The target was large ribosomal subunit protein uL24, and the site was mostly loop, mixing lysines with exposed hydrophobic side chains. Structures and binding effects here were all model predictions, so experiments might show something different.

Target sequence: MKSEWNKSWNSSTQPRKQRKFRHNAPIQERRKLMASNLSKELRGKYKRRSFPVRIGDKVKVMRGQFKGKISAIDKVDVTKYKVYLTDVALKKEGGQAPIKYPLSPSNIQLITLNLDDKARIKALERTKK

Starting binder, a helical miniprotein of 74 residues: GLPMRIRDTIVKVKNLDRRILERTVMALQLYDDGDRRKAIRQLIPIIRELERIARSERDYELLRLAREYLRELQ

The two are predicted to dock like this:
Amino acid sequence: MKSEWNKSWNSSTQPRKQRKFRHNAPIQERRKLMASNLSKELRGKYKRRSFPVRIGDKVKVMRGQFKGKISAIDKVDVTKYKVYLTDVALKKEGGQAPIKYPLSPSNIQLITLNLDDKARIKALERTKK
Amino acid sequence: GLPMRIRDTIVKVKNLDRRILERTVMALQLYDDGDRRKAIRQLIPIIRELERIARSERDYELLRLAREYLRELQ
């Protein structure tokens, strides 16, 4: 297979606008980069290997200190490319607030999707065919 | 190992700014993610800040462990 040029990769014919858009990428573009693998069941249901994460998604931690833990996403940090789970934190002594433990989307698996947003449902059901 | 000892110490420190603790946890996670260079870059300013603000024995323990961890990564 030879490499092909794809006009959709160059959606702007103005190089300066392409650099400006990349430099000031909007939050929704950064959210697309924050994708995690779907569970076996979800891959079967939606015919995808991965999907962008959302607050409220239930995930399983696949690596690290908290490997195997299942919890819900309560914060997404698009600047640091990290997610934070409700039950994943370092609990400090003396009743101080826990230190949130950041997780990479590559280290979590989506188990249950938050489907409160109809636009997300449409995106999940959209086929690439 | 060192990452566990660092996390255990973070749990026990009482008087350090939470932001330095969060940055330290991020550095440990960056190493776990295979981002060794990013972990090193985070640790250097963390160590400098700890040198400036550490006061308790637990603070100095965290500083010592962070310095040792930086040496291991380099």

Each step was made on the best design so far and compared with it. Replacements always refer to the binder.

The first step was Arg7Met, in helix 1, where the arginine hydrogen-bonded to target Gln65 and packed against it and Leu90. This was predicted to hurt binding badly. No reliable bound pose emerged, perhaps because methionine kept the greasy stem but lacked arginine's charged, hydrogen-bonding tip.

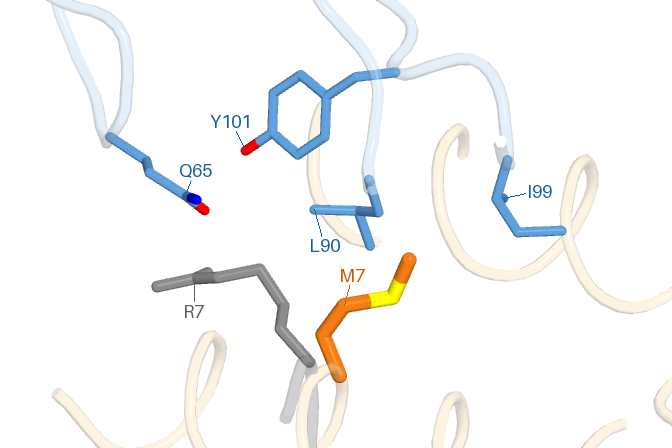
Arg7Met overlaid on the earlier pose near target Gln65 and Leu90, with the old side chain gray, the new one orange and target residues blue. The close-ups each come from a single predicted structure, whose polar contacts are dashed; the text follows the consensus of the predictions, so the two can differ.

Ile10Phe changed a helix 1 residue whose backbone hydrogen-bonded to target Lys92. For predicted binding, it was detrimental. The binder's placement became uncertain. Phenylalanine has the same backbone groups, so the ring's bulk was the likelier problem.

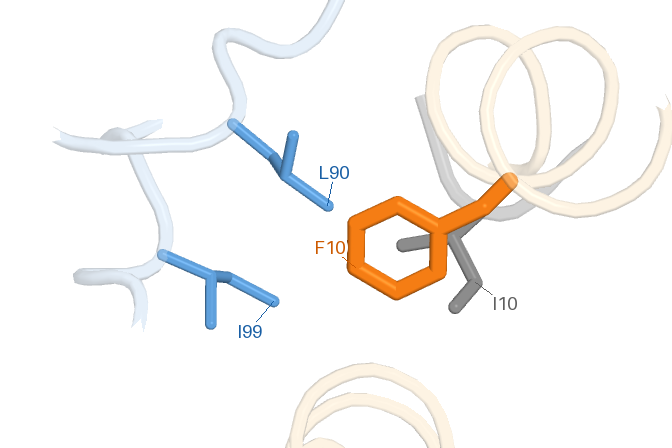
Ile10Phe beside target Leu90 and Ile99.

Next came Arg7Met/Val13Ile/Leu28Ile. Besides the Gln65 partner, this changed loop residue Val13, whose backbone bonded to target Lys92, and Leu28 in helix 2, which had no steady contact. With these, the modelled binder gripped worse. There was again no dependable pose, and Arg7Met alone could have accounted for that.

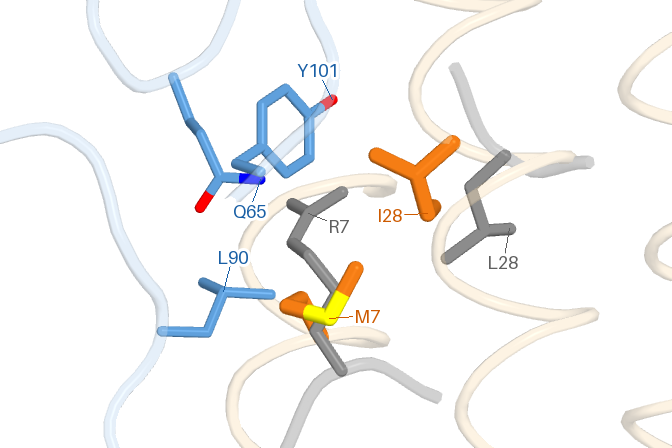
Arg7Met and Leu28Ile near target Gln65, Leu90 and Tyr101.

Ile10Thr/Glu22Arg/Val25Phe altered position 10 and two helix 2 residues: Glu22 grazed target Ile99, and Val25 packed on Tyr101. The set was expected to weaken binding greatly. With no trustworthy pose, I could only suspect crowding at 25 or an unwelcome positive charge near the target's lysines.

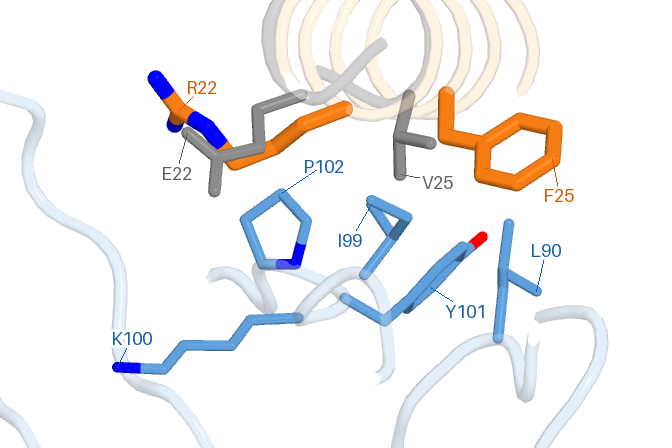
Val25Phe and Glu22Arg overlaid on the earlier pose near target Ile99 and Tyr101.

Let's talk about Lys12Leu/Arg18Phe/Leu21Ile. Lys12 had rested against target Glu93, Arg18 had hydrogen-bonded to the backbone of Ala97 and Pro98, and Leu21 had packed on Ile99. Predicted binding suffered badly. The complex could not be placed with confidence. Phenylalanine cannot donate arginine's hydrogen bonds, though any of the three might have contributed.

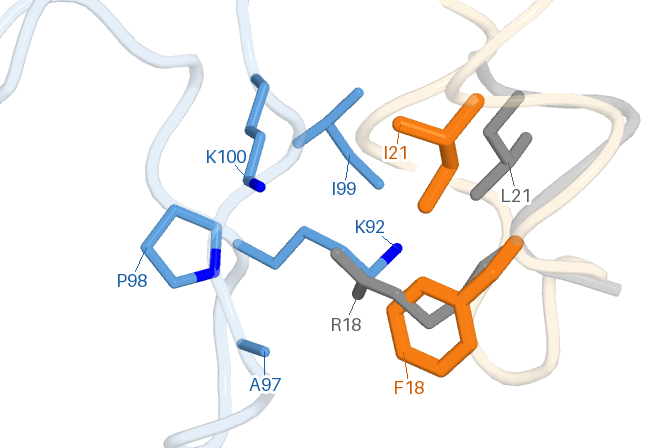
Arg18Phe and Leu21Ile overlaid on the earlier pose near target Ala97, Pro98 and Ile99.

Arg7Tyr/Lys14Pro/Asp33Lys replaced Arg7, a loop lysine that brushed target Gln96, and Asp33 in helix 2, which formed a salt bridge with Lys82 and a hydrogen bond to Asn107. For computed binding, this was highly detrimental. No clear pose remained. Putting lysine opposite Lys82 plausibly turned attraction into repulsion, on top of losing the arginine.

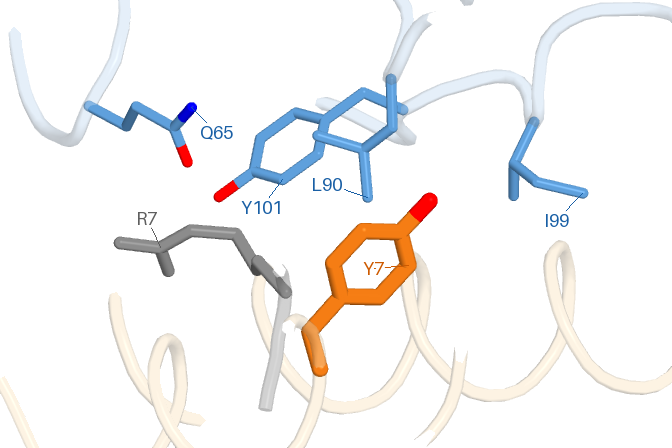
Arg7Tyr overlaid on the earlier pose near target Gln65 and Leu90.

Met26Phe changed a helix 2 residue lying against target Lys80, Lys82 and Pro102. With it, the predicted grip was about the same. The ring kept those partners, suggesting that lysine stems and proline suited either hydrophobic side chain. The starting design stayed the best design so far.

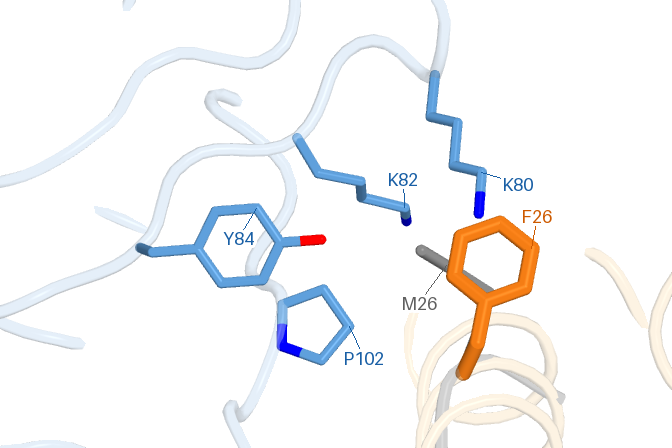
Met26Phe against target Lys80, Lys82 and Pro102.

Arg7Lys/Glu22Asp/Asp33Ala shortened the residues that met target Gln65, Ile99 and Lys82, respectively. It was expected to weaken binding sharply. The pose was again unreliable. Keeping a positive charge at 7 was not enough in this combination, which also removed the salt-bridging acid.

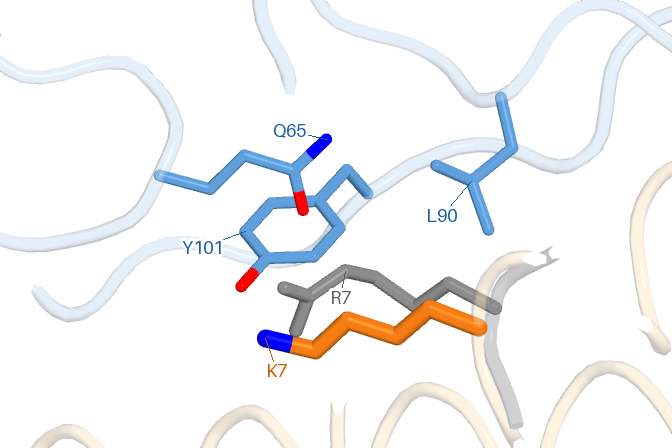
Arg7Lys overlaid on the earlier pose near target Gln65 and Leu90.

Then there was Arg18Ile/Val25Met/Asp33Tyr, at the residues touching the target's Ala97 and Pro98 backbone, Tyr101, and Lys82 with Asn107. It hurt predicted binding severely. No convincing pose came out, possibly because two charged anchors disappeared at once.

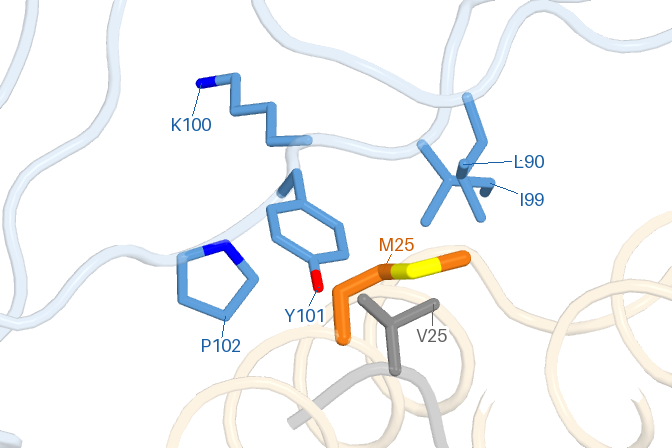
Val25Met overlaid on the earlier pose near target Ile99 and Tyr101.

Met26Tyr/Asp32Glu/Arg37Glu revisited the residue on target Lys80, Lys82 and Pro102, along with Asp32, which skimmed Tyr101, and Arg37 in helix 3, which had no steady contact. For predicted binding, the combination was beneficial, and it was carried forward. Tyr26 kept methionine's partners, and neither glutamate made a lasting contact. A more negative binder may have suited this lysine-rich surface, but the contacts did not single out a cause.

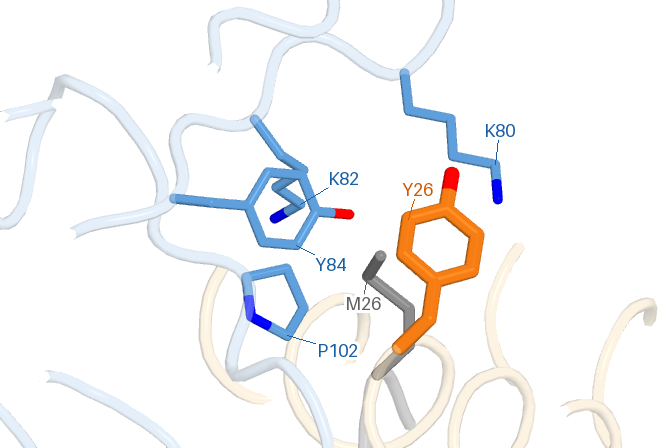
Met26Tyr against target Lys80, Lys82 and Pro102.

Gln29Ala trimmed a helix 2 residue that hydrogen-bonded to target Tyr101 and packed on it and Pro102. With alanine, the modelled binder gripped better, and this became the best design so far. Ala29 lost the hydrogen bond but still packed on both residues. Binder Val25 reached Ile99, Val11 gained packing on Glu93, and Glu32 bonded to the Gln65 backbone. The smaller side chain probably let the helix settle more snugly.

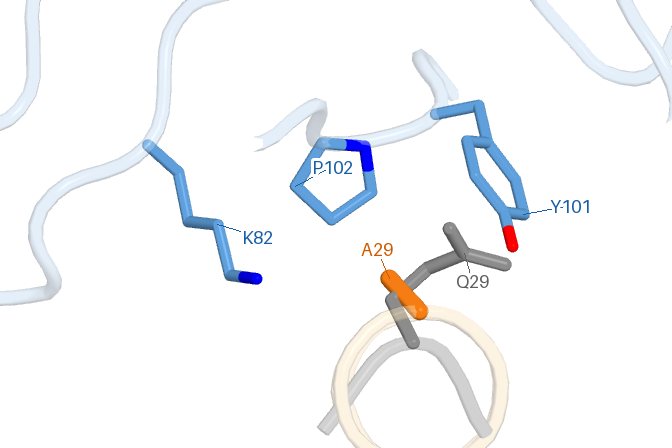
Gln29Ala facing target Tyr101 and Pro102.

Pro3Ile/Val13Ile/Leu28Ile involved a helix 1 proline with no steady contact, the valine whose backbone bonded to target Lys92, and a leucine now grazing Tyr101. It was expected to leave binding about as it was, and was not kept. The new residues behaved like the old, as seemed reasonable for peripheral or backbone contacts, although binder Glu32 lost its bond to Gln65.

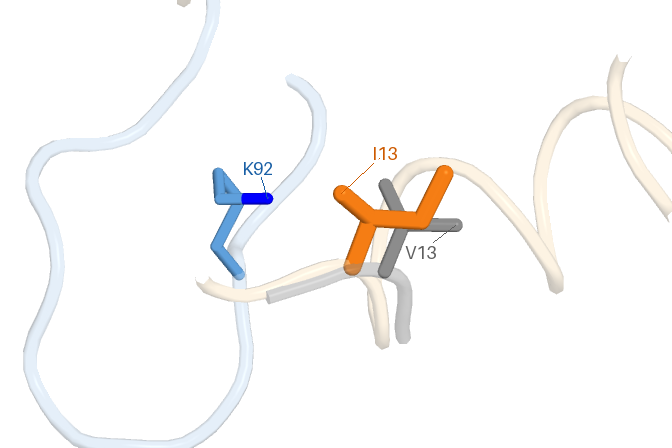
Val13Ile beside target Lys92.

Consider Leu30Asp, in helix 2, where the leucine only just reached target Lys82. It hurt predicted binding. Asp30 did form a salt bridge with Lys82, and some packing appeared elsewhere, but binder Ile10 lost its backbone bond to Lys92 and Val11 came off Lys91 and Lys92. The new charge pair apparently came with a shift that cost more than it gained.

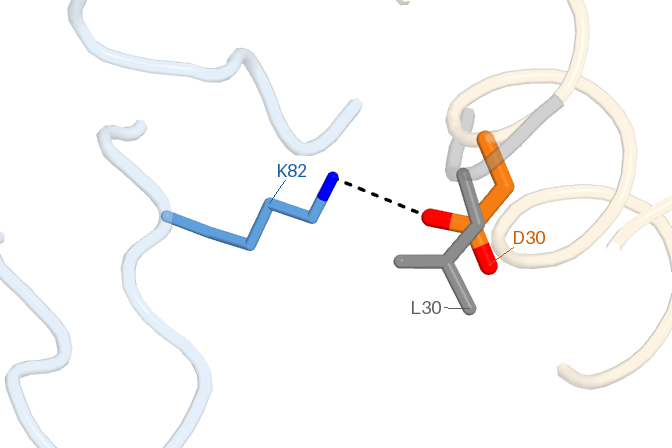
Leu30Asp beside target Lys82.

Arg7Met/Ile10Trp/Val13Leu changed the residue on target Gln65 and Leu90, plus both residues whose backbones bonded to Lys92. For computed binding, it was strongly detrimental. Met7 kept only Leu90, Trp10 had no steady contact, and Leu13 hardly reached Lys92. Binder Val11 also lost packing on Lys91, Lys92 and Glu93. Despite new packing from helix 2, helix 1 seemed to have loosened from the target loop.

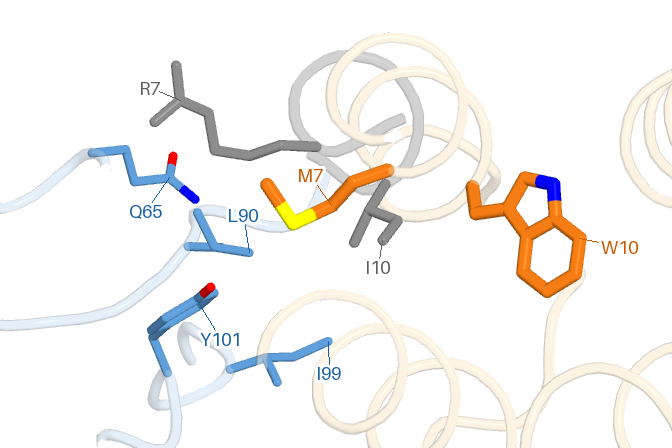
Arg7Met and Ile10Trp near target Gln65, Leu90 and Ile99.

Val13Ile/Leu28Ile/Tyr69Phe returned to the residues by target Lys92 and Tyr101, and added a helix 4 tyrosine with no steady contact. With these, the predicted grip improved, and all three were kept. Ile13 retained the backbone bond, Ile28 still only grazed Tyr101, Phe69 stayed off the interface, and Glu32 lost its Gln65 bond. The contacts did not explain the gain. The same pair had been neutral alongside Pro3Ile, hinting at an effect of Phe69 within the binder, but it was never tried alone.

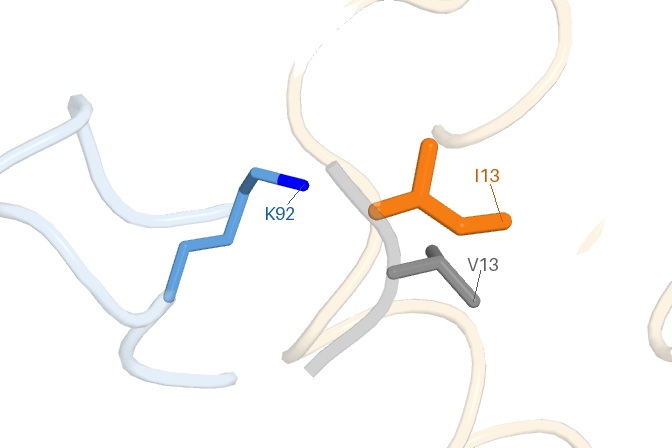
Val13Ile next to target Lys92.

Tyr26Lys replaced the ring lying on target Lys80, Lys82 and Pro102. It was expected to weaken binding greatly. Lys26 merely brushed Pro102, and despite a few new contacts elsewhere, binder Ile10 lost its Lys92 bond and Val11 left Lys91. A positive charge between two lysines was probably repelled where neutral methionine, phenylalanine and tyrosine had all fitted.

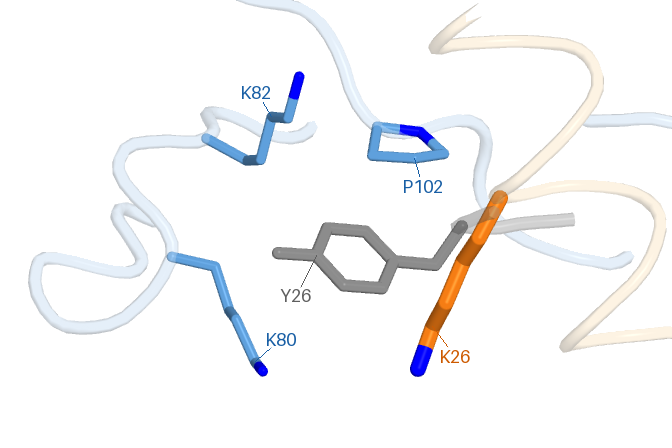
Tyr26Lys near target Lys80, Lys82 and Pro102.

The best design overall carried Val13Ile/Met26Tyr/Leu28Ile/Gln29Ala/Asp32Glu/Arg37Glu/Tyr69Phe. It was predicted to bind far better than the start, with a confidently modelled interface.

Final sequence: GLPMRIRDTIVKIKNLDRRILERTVYAIALYEDGDREKAIRQLIPIIRELERIARSERDYELLRLAREFLRELQ

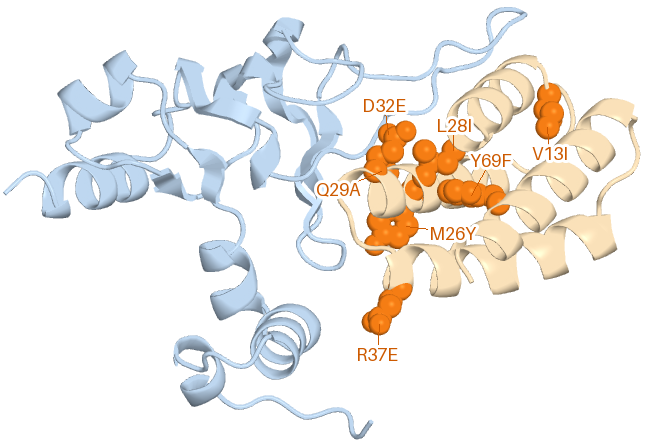
The final complex, with the target pale blue, the binder pale orange and side chains that differ from the start as orange spheres.

The predictions favored a binder that held the target loop through backbone hydrogen bonds, from positions 10 and 13 to Lys92, 11 to Glu93 and 14 to Gln96, with isoleucine rather than an aromatic at 10. They favored keeping Arg7, although in the final model it only packed on Leu90. Along helix 2, the preferred pattern was hydrophobic Leu21 and Val25 on the patch formed by Leu90, Ile99 and Tyr101, a neutral, bulky residue at 26 across the lysine stems, and a small alanine at 29 against Tyr101 and Pro102.

Around that patch, Arg18 bonded to the Ala97 and Pro98 backbone, Glu32 to Tyr101, and Asp33 to Lys82 and Asn107. Arg18 and Asp33 looked worth keeping, though they were only replaced in combinations. The predictions argued against positive charge facing Lys80 and Lys82, against aspartate at 30, and against gaining any new contact at the expense of the hold on Lys91 through Glu93.